Student: What sequences do we start from?

Tutor: The target is a HalOD1 output domain-containing protein from Haloarculaceae, possibly just one domain: MEHPKTLATSAEFVESVSPLEFDTESESFRATYHSGHDSTSLAVIAVVATALDREPQNLTPLQSVIEVDALDILMGSSTGPSNCDRISFAYHGFELTVTNEGVIKATSSRE

The binder is a nanobody: EVQLVESGGGVVQPGGSLRLSCAASGSISSSDYMAWYRQAPGKQRELVALINFNGYPKSADSVKGRFTISRVNAKDTVYLQMNSLRPEDTALYYCYMFDSRGDENYQYWGQGTLVTVSS

This is the structural model for those sequences.
Amino acid sequence: MEHPKTLATSAEFVESVSPLEFDTESESFRATYHSGHDSTSLAVIAVVATALDREPQNLTPLQSVIEVDALDILMGSSTGPSNCDRISFAYHGFELTVTNEGVIKATSSRE
Amino acid sequence: EVQLVESGGGVVQPGGSLRLSCAASGSISSSDYMAWYRQAPGKQRELVALINFNGYPKSADSVKGRFTISRVNAKDTVYLQMNSLRPEDTALYYCYMFDSRGDENYQYWGQGTLVTVSS
């Protein structure tokens, strides 16, 4: 019997990222994080590393696919709230969607 | 093949205003977000302002209340209104546009327009 994959992140560079949950309806991984505590770019890295069961340093640099300071400011704690802010981008075979409410979704592109 | 072309830079006195504009010279799908960056001599390039497709404009703390980004709907055109300019705003200003399509991301940079604020 296979036990559930533990979602204890080994990502010591983030502190507020929730355990990853798989949503069968959308077929995506979902986590929350506290944008006032962790940067959005590091939270994204932690989510993807956990979903792939890989070390973060073995991922393609996020900076190569999106400007990370724009991501951090768009979703980050240094700006006022926005009711409709979200951004999507491709990373490591996922379509990532991040909201200003601190939700990260990673939907697998079919392999 | 797609190029971003900035305009509106120039020399202005402290306290003055400038309006930068940026347009794509080619076919781009609607951009997911657009931004202005700047780089002063000897400093790292820094984000100045950004606006996403469905959201509100945001500005970096260093220019909050003075600079406003805006975009024209149905066009890949973005503006930066710069008010109350200061000597430390002197920099080369770059337009940036980001577009994610399926499993690929597209990042576009302009060549920059120079803003000089001097007394």

Student: Where do they meet?

Tutor: The target offers helical Ser64, Val65, Ala70, Ile73 and Leu74, loop residues Ile66 and Glu67, and a strand from Ile87 to Ala90. Numbering is sequential along each chain, not an antibody scheme. Every structure and outcome here is predicted rather than measured. Swaps are always in the binder, and each design is compared with the best so far, the reference.

Student: What about Tyr56Asn in CDR2, with Ser100Phe and Asp103Gly in CDR3? Tyr56 rests on target Ser82, Ser100 grazes the strand, and Asp103 brushes target Ala90.

Tutor: The calculation favors this design, making it the reference. Phe100 lies against target Ser88, Phe89, Ala90 and Glu95, and Asn56 hydrogen-bonds to target Asp85. The ring probably covers surface that serine cannot reach, though the swaps share the credit.

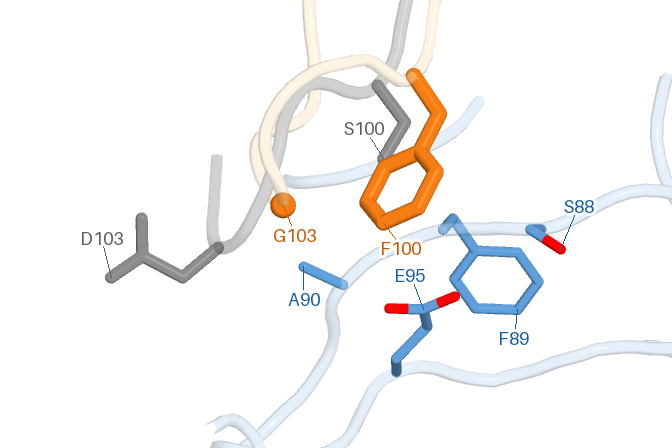
Ser100Phe and Asp103Gly beside target Ser88, Phe89, Ala90 and Glu95, with old side chains gray, new ones orange and target residues blue. Only one of the repeated predictions is pictured each time, with dashes for its possible hydrogen bonds; only those that persist from model to model count as bonds in the text.

Student: And Phe53Val, Lys58Pro and Phe100Tyr? In CDR2, Phe53 has no lasting contact, while Lys58 touches target Ile73 and Leu74 and bonds to the latter's backbone. Phe100 covers the strand.

Tutor: It is neither favored nor disfavored, so the reference stays. Tyr100 adds a hydrogen bond to target Glu95, while Pro58 only skims Ile73. Gain and loss may cancel.

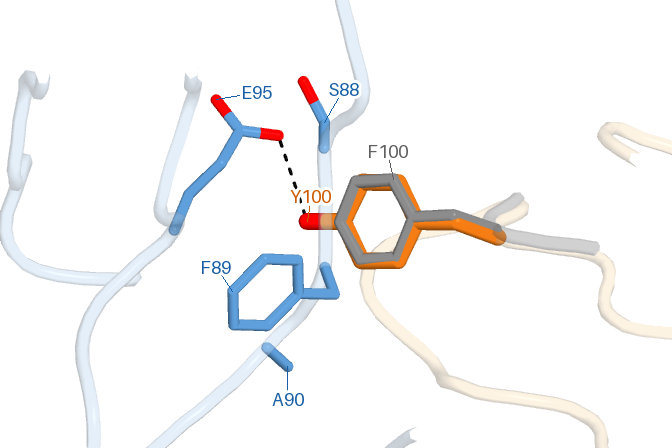
Phe100Tyr beside target Ser88, Phe89, Ala90 and Glu95.

Student: How about Leu50Arg, Lys58Leu and Phe98Ser? Leu50 in CDR2 meets target Ala70, Ile73 and Leu74, Lys58 shares the latter two, and Phe98 in CDR3 meets target Ile66, Ile87 and Phe89.

Tutor: This is strongly disfavored, and no reliable pose emerges. Putting a charge against the nonpolar helix and removing a ring from the neighboring patch could each be costly.

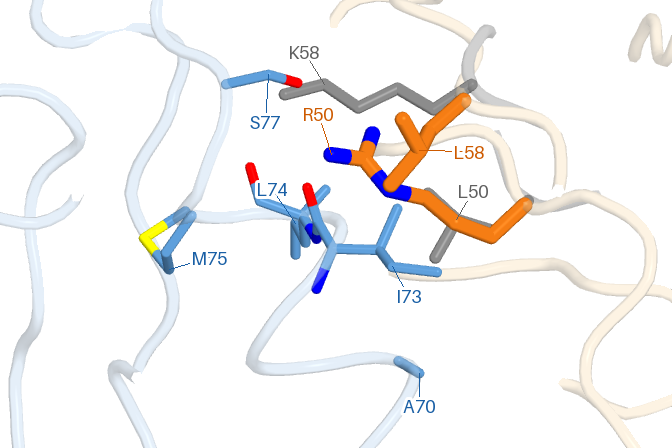
Leu50Arg and Lys58Leu, laid onto the reference pose, near target Ala70, Ile73 and Leu74.

Student: What of Tyr33Val, Asn52Ile and Asn105Met? Tyr33 in CDR1 covers target Ala70, Leu74 and Ile87. Asn52 in CDR2 hydrogen-bonds to target Asp85, and Asn105 in CDR3 to target Ala90's backbone.

Tutor: The calculation disfavors it heavily and cannot place the binder with confidence. Valine is probably too short to replace the ring, and neither isoleucine nor methionine offers asparagine's hydrogen-bonding amide.

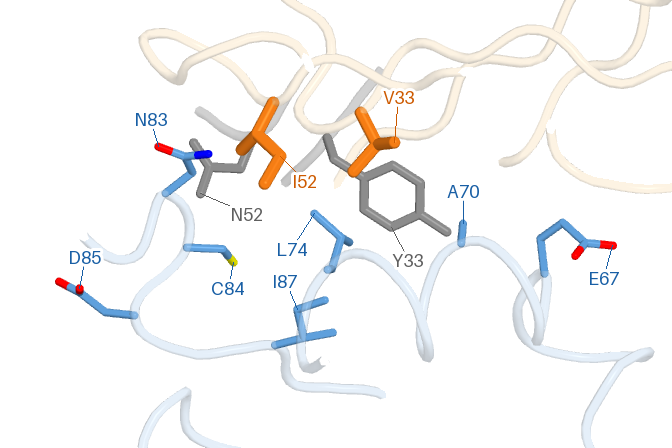
Tyr33Val and Asn52Ile near target Ala70, Leu74, Asp85 and Ile87.

Student: Take Lys58Thr, Asn105Val and Gln107Met. All three originals bond to target backbone: Lys58 at Leu74, Asn105 at Ala90, and CDR3's Gln107 at Ser64 and Val65.

Tutor: It is disfavored by a wide margin, with the pose uncertain. Exposed backbone needs polar partners, so losing both CDR3 amides is a plausible cause.

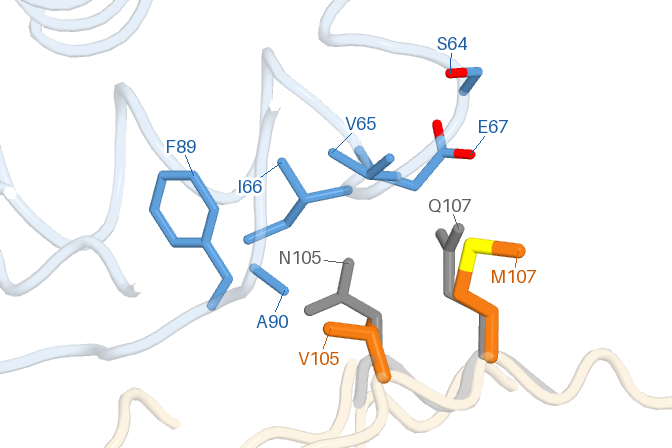
Gln107Met and Asn105Val, laid onto the reference pose, near target Ser64, Val65 and Ala90.

Student: And Tyr96Leu, Phe98Leu and Phe100Tyr, all in CDR3? Tyr96 leans on target Glu67, Phe98 on Ile66, Ile87 and Phe89, and Phe100 on the strand.

Tutor: That is strongly disfavored, without a dependable pose. Tyr100 was tolerated earlier, so suspicion falls on the leucines, which are nonpolar but lack a ring's broad face.

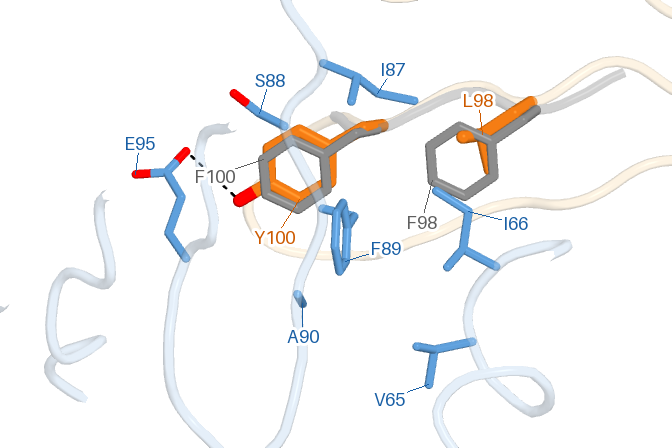
Phe100Tyr and Phe98Leu near target Ile66, Ile87, Phe89 and Glu95.

Student: What happens with Tyr33Asn, Phe98Ser and Gln107His? The two rings share target Ile87, and Gln107 holds the backbone of target Ser64 and Val65.

Tutor: The calculation comes down heavily against it, and the docking is unresolved. Small polar side chains would likely leave the target's hydrophobic patch uncovered.

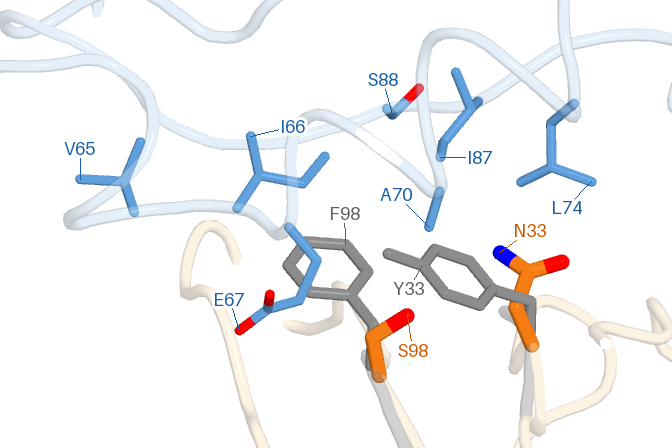
Tyr33Asn and Phe98Ser near target Ile66, Ala70, Leu74 and Ile87.

Student: How about Leu50Tyr, Phe53Asp and Tyr96Phe? Leu50 sits on the target helix, Phe53 has no steady partner, and Tyr96 meets target Glu67.

Tutor: It is disfavored. The binder shifts, with Tyr50 touching only target Ile73, Asp53 reaching Asn83, and Phe96 still on Glu67. Binder Tyr33 trades target Ile87 for Ile73. Tyrosine may be too bulky for leucine's place.

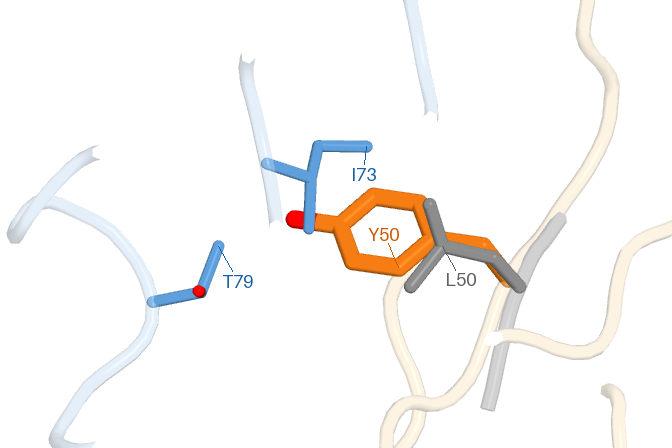
Leu50Tyr near target Ile73 and Thr79, with the old binder laid onto the new pose.

Student: And Phe53Tyr, Lys58Ile and Gly103Leu? Phe53 is free, Lys58 meets target Ile73 and Leu74, and Gly103 skims target Ala90.

Tutor: This one is strongly disfavored. Ile58 keeps both neighbors but loses the hydrogen bond, and Tyr53 stays free. Leu103 reaches target Glu95 and Ser109, while binder Phe98 loses target Phe89. Added bulk may displace CDR3, though the contacts hardly explain so large a drop.

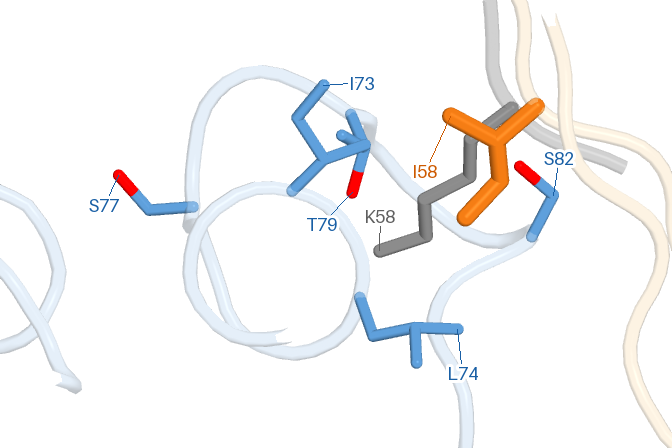
Lys58Ile beside target Ile73 and Leu74.

Student: What about Tyr33Arg, Leu50Val and Lys58His? All three originals touch target Leu74.

Tutor: The calculation strongly disfavors it and settles on no convincing pose. Arginine brings charge to a nonpolar surface, and valine shortens the reach, so the helix probably loses its cover.

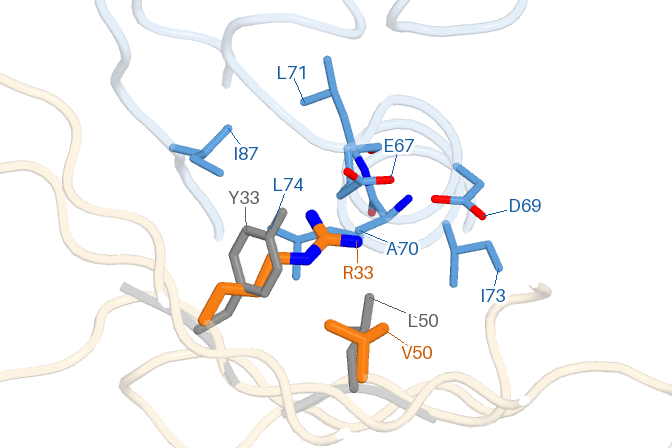
Tyr33Arg and Leu50Val, laid onto the reference pose, near target Ala70, Ile73, Leu74 and Ile87.

Student: Consider Asn54Trp, Asn105Met and Gln107Asn. Asn54 in CDR2 brushes target Asp85, and the other two bond to target backbone.

Tutor: It is heavily disfavored, with no trustworthy placement. Methionine lacks the amide, Asn107 may fall short of its partners, and tryptophan could crowd the edge.

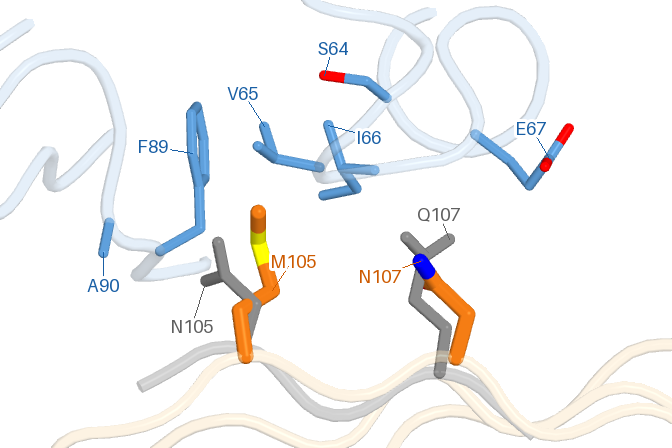
Asn105Met and Gln107Asn, laid onto the reference pose, near target Ser64, Val65 and Ala90.

Student: And Ser29Ala with Tyr33Phe, both in CDR1? Ser29 makes no regular contact, and Tyr33 covers target Ala70, Leu74 and Ile87.

Tutor: The pair is favored by the calculation and carries forward into the new reference. Phe33 keeps the same partners and Ala29 has none, so contacts alone don't explain it. Shedding a hydroxyl may suit this nonpolar surface.

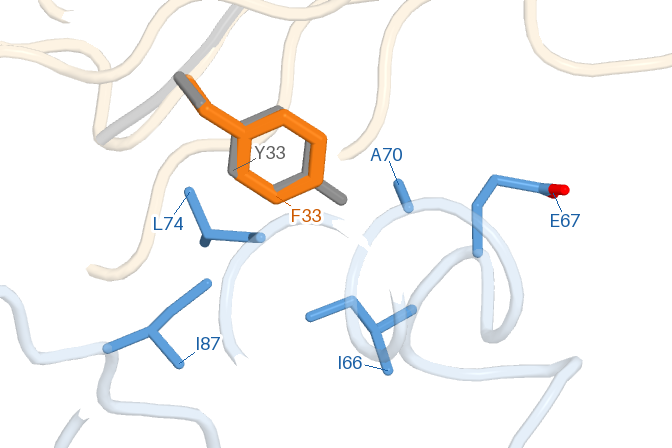
Tyr33Phe near target Ala70, Leu74 and Ile87.

Student: What of Leu50Ile, Tyr96Phe and Gly103Ala? The originals meet the target's helix, its Glu67 and, faintly, its Ala90, respectively.

Tutor: Conservative as they look, they are strongly disfavored, leaving the pose in doubt. Isoleucine's different branching may fit the helix poorly, or alanine may restrict CDR3, but the cause isn't isolated.

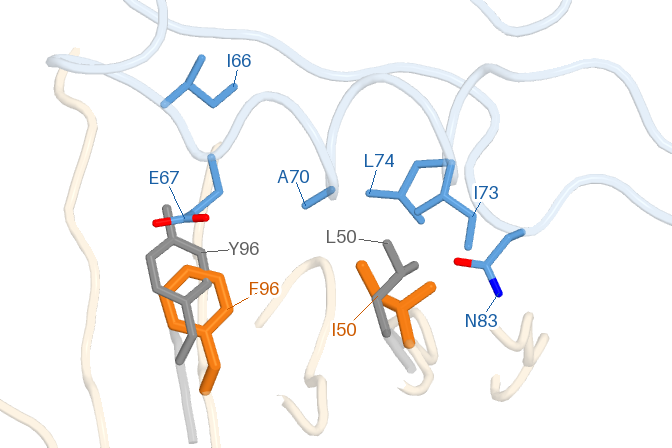
Leu50Ile and Tyr96Phe near target Glu67, Ala70, Ile73 and Leu74.

Student: How about Phe33Ile, Phe100Ser and Gly103Asn? Phe33 spans target Ala70, Leu74 and Ile87, Phe100 covers the strand, and Gly103 is at the fringe.

Tutor: The calculation disfavors it sharply, giving no secure pose. The starting binder docked with Ser100, so losing the ring at 33 as well may be what tips it.

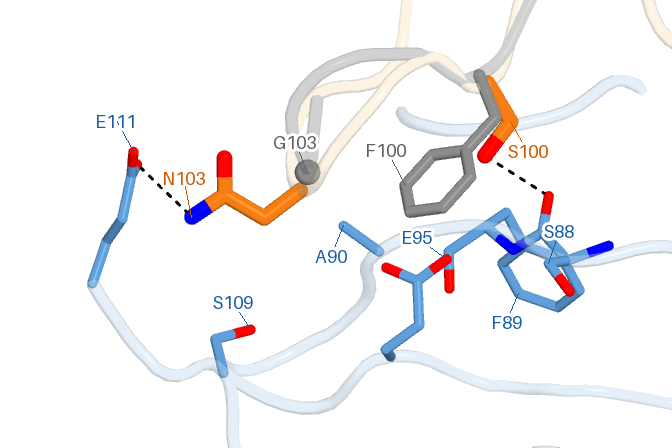
Phe100Ser and Gly103Asn near target Ser88, Phe89, Ala90 and Glu95.

Student: And Lys58Arg, Phe100Trp and Gln107His? Lys58 touches target Ile73 and bonds to Leu74, Phe100 covers the strand, and Gln107 bonds to target Ser64 and Val65.

Tutor: This design is disfavored. Arg58 keeps only target Ile73, Trp100 loses Ala90, and His107 bonds only to Val65. Binder Asn105 gains a bond to target Val65, apparently too little to offset three looser fits.

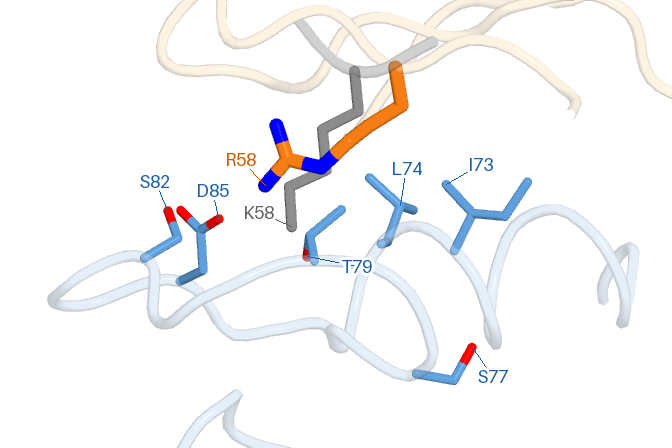
Lys58Arg near target Ile73 and Leu74.

Student: What about Met34Ile in CDR1, with Asn54Asp and Pro57Thr in CDR2? Only Asn54 touches the target, lightly, at Asp85.

Tutor: The calculation favors it, and it becomes the reference. Asp54 grazes target Asn83, while Ile34 and Thr57 have no steady contact. Binder Phe33 gains target Ile66, and Tyr96 bonds to target Glu67's backbone, though Lys58 loses its hydrogen bond and framework Leu47 leaves target Ala70. The effect seems indirect, perhaps through reseating the loops.

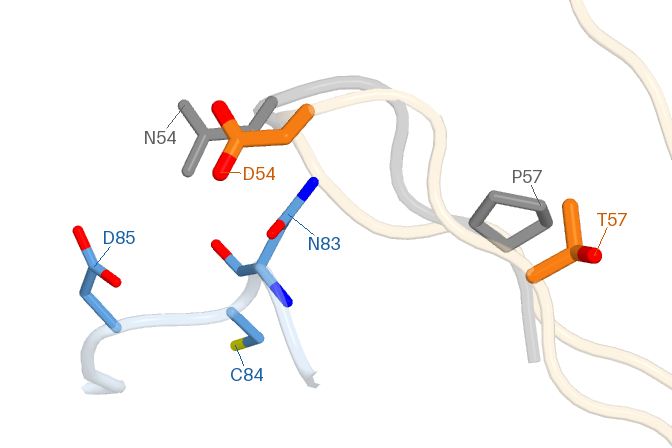
Asn54Asp and Pro57Thr near target Asn83, Cys84 and Asp85.

Student: Which design is best overall?

Tutor: That one, strongly favored over the start and with a confidently predicted interface. It carries Ser29Ala, Tyr33Phe, Met34Ile, Asn54Asp, Tyr56Asn, Pro57Thr, Ser100Phe and Asp103Gly: EVQLVESGGGVVQPGGSLRLSCAASGSIASSDFIAWYRQAPGKQRELVALINFDGNTKSADSVKGRFTISRVNAKDTVYLQMNSLRPEDTALYYCYMFDFRGGENYQYWGQGTLVTVSS

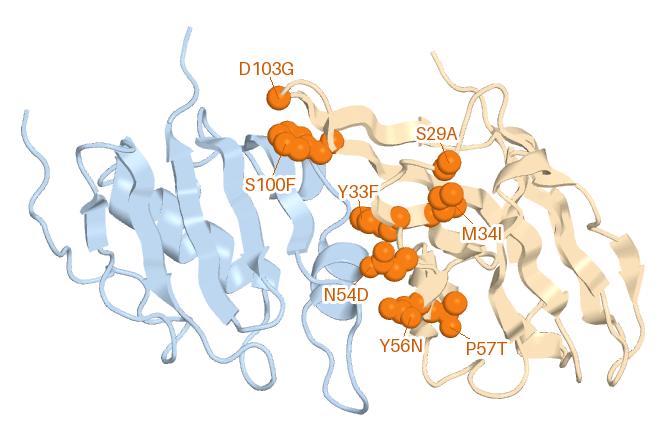
The final complex, with the target pale blue, the binder pale orange and side chains that differ from the start as orange spheres.

Student: So what does this target want?

Tutor: The predictions favor phenylalanines at binder positions 33 and 98 over the target's nonpolar Ile66, Ala70, Leu74, Ile87 and Phe89, with Leu50 against Ile73 and Leu74. Position 100 suits phenylalanine, or perhaps tyrosine, on the strand. The amides of Asn105 and Gln107 pair with target backbone. Binder Tyr96 and framework Tyr37, Arg45 and Trp109 surround target Glu67, with Arg45 forming a salt bridge.

The calculation disfavors designs that put small or charged residues in place of those rings, replace Leu50, remove the amides or enlarge Gly103. Since the swaps always come in groups, each single-position preference remains an inference.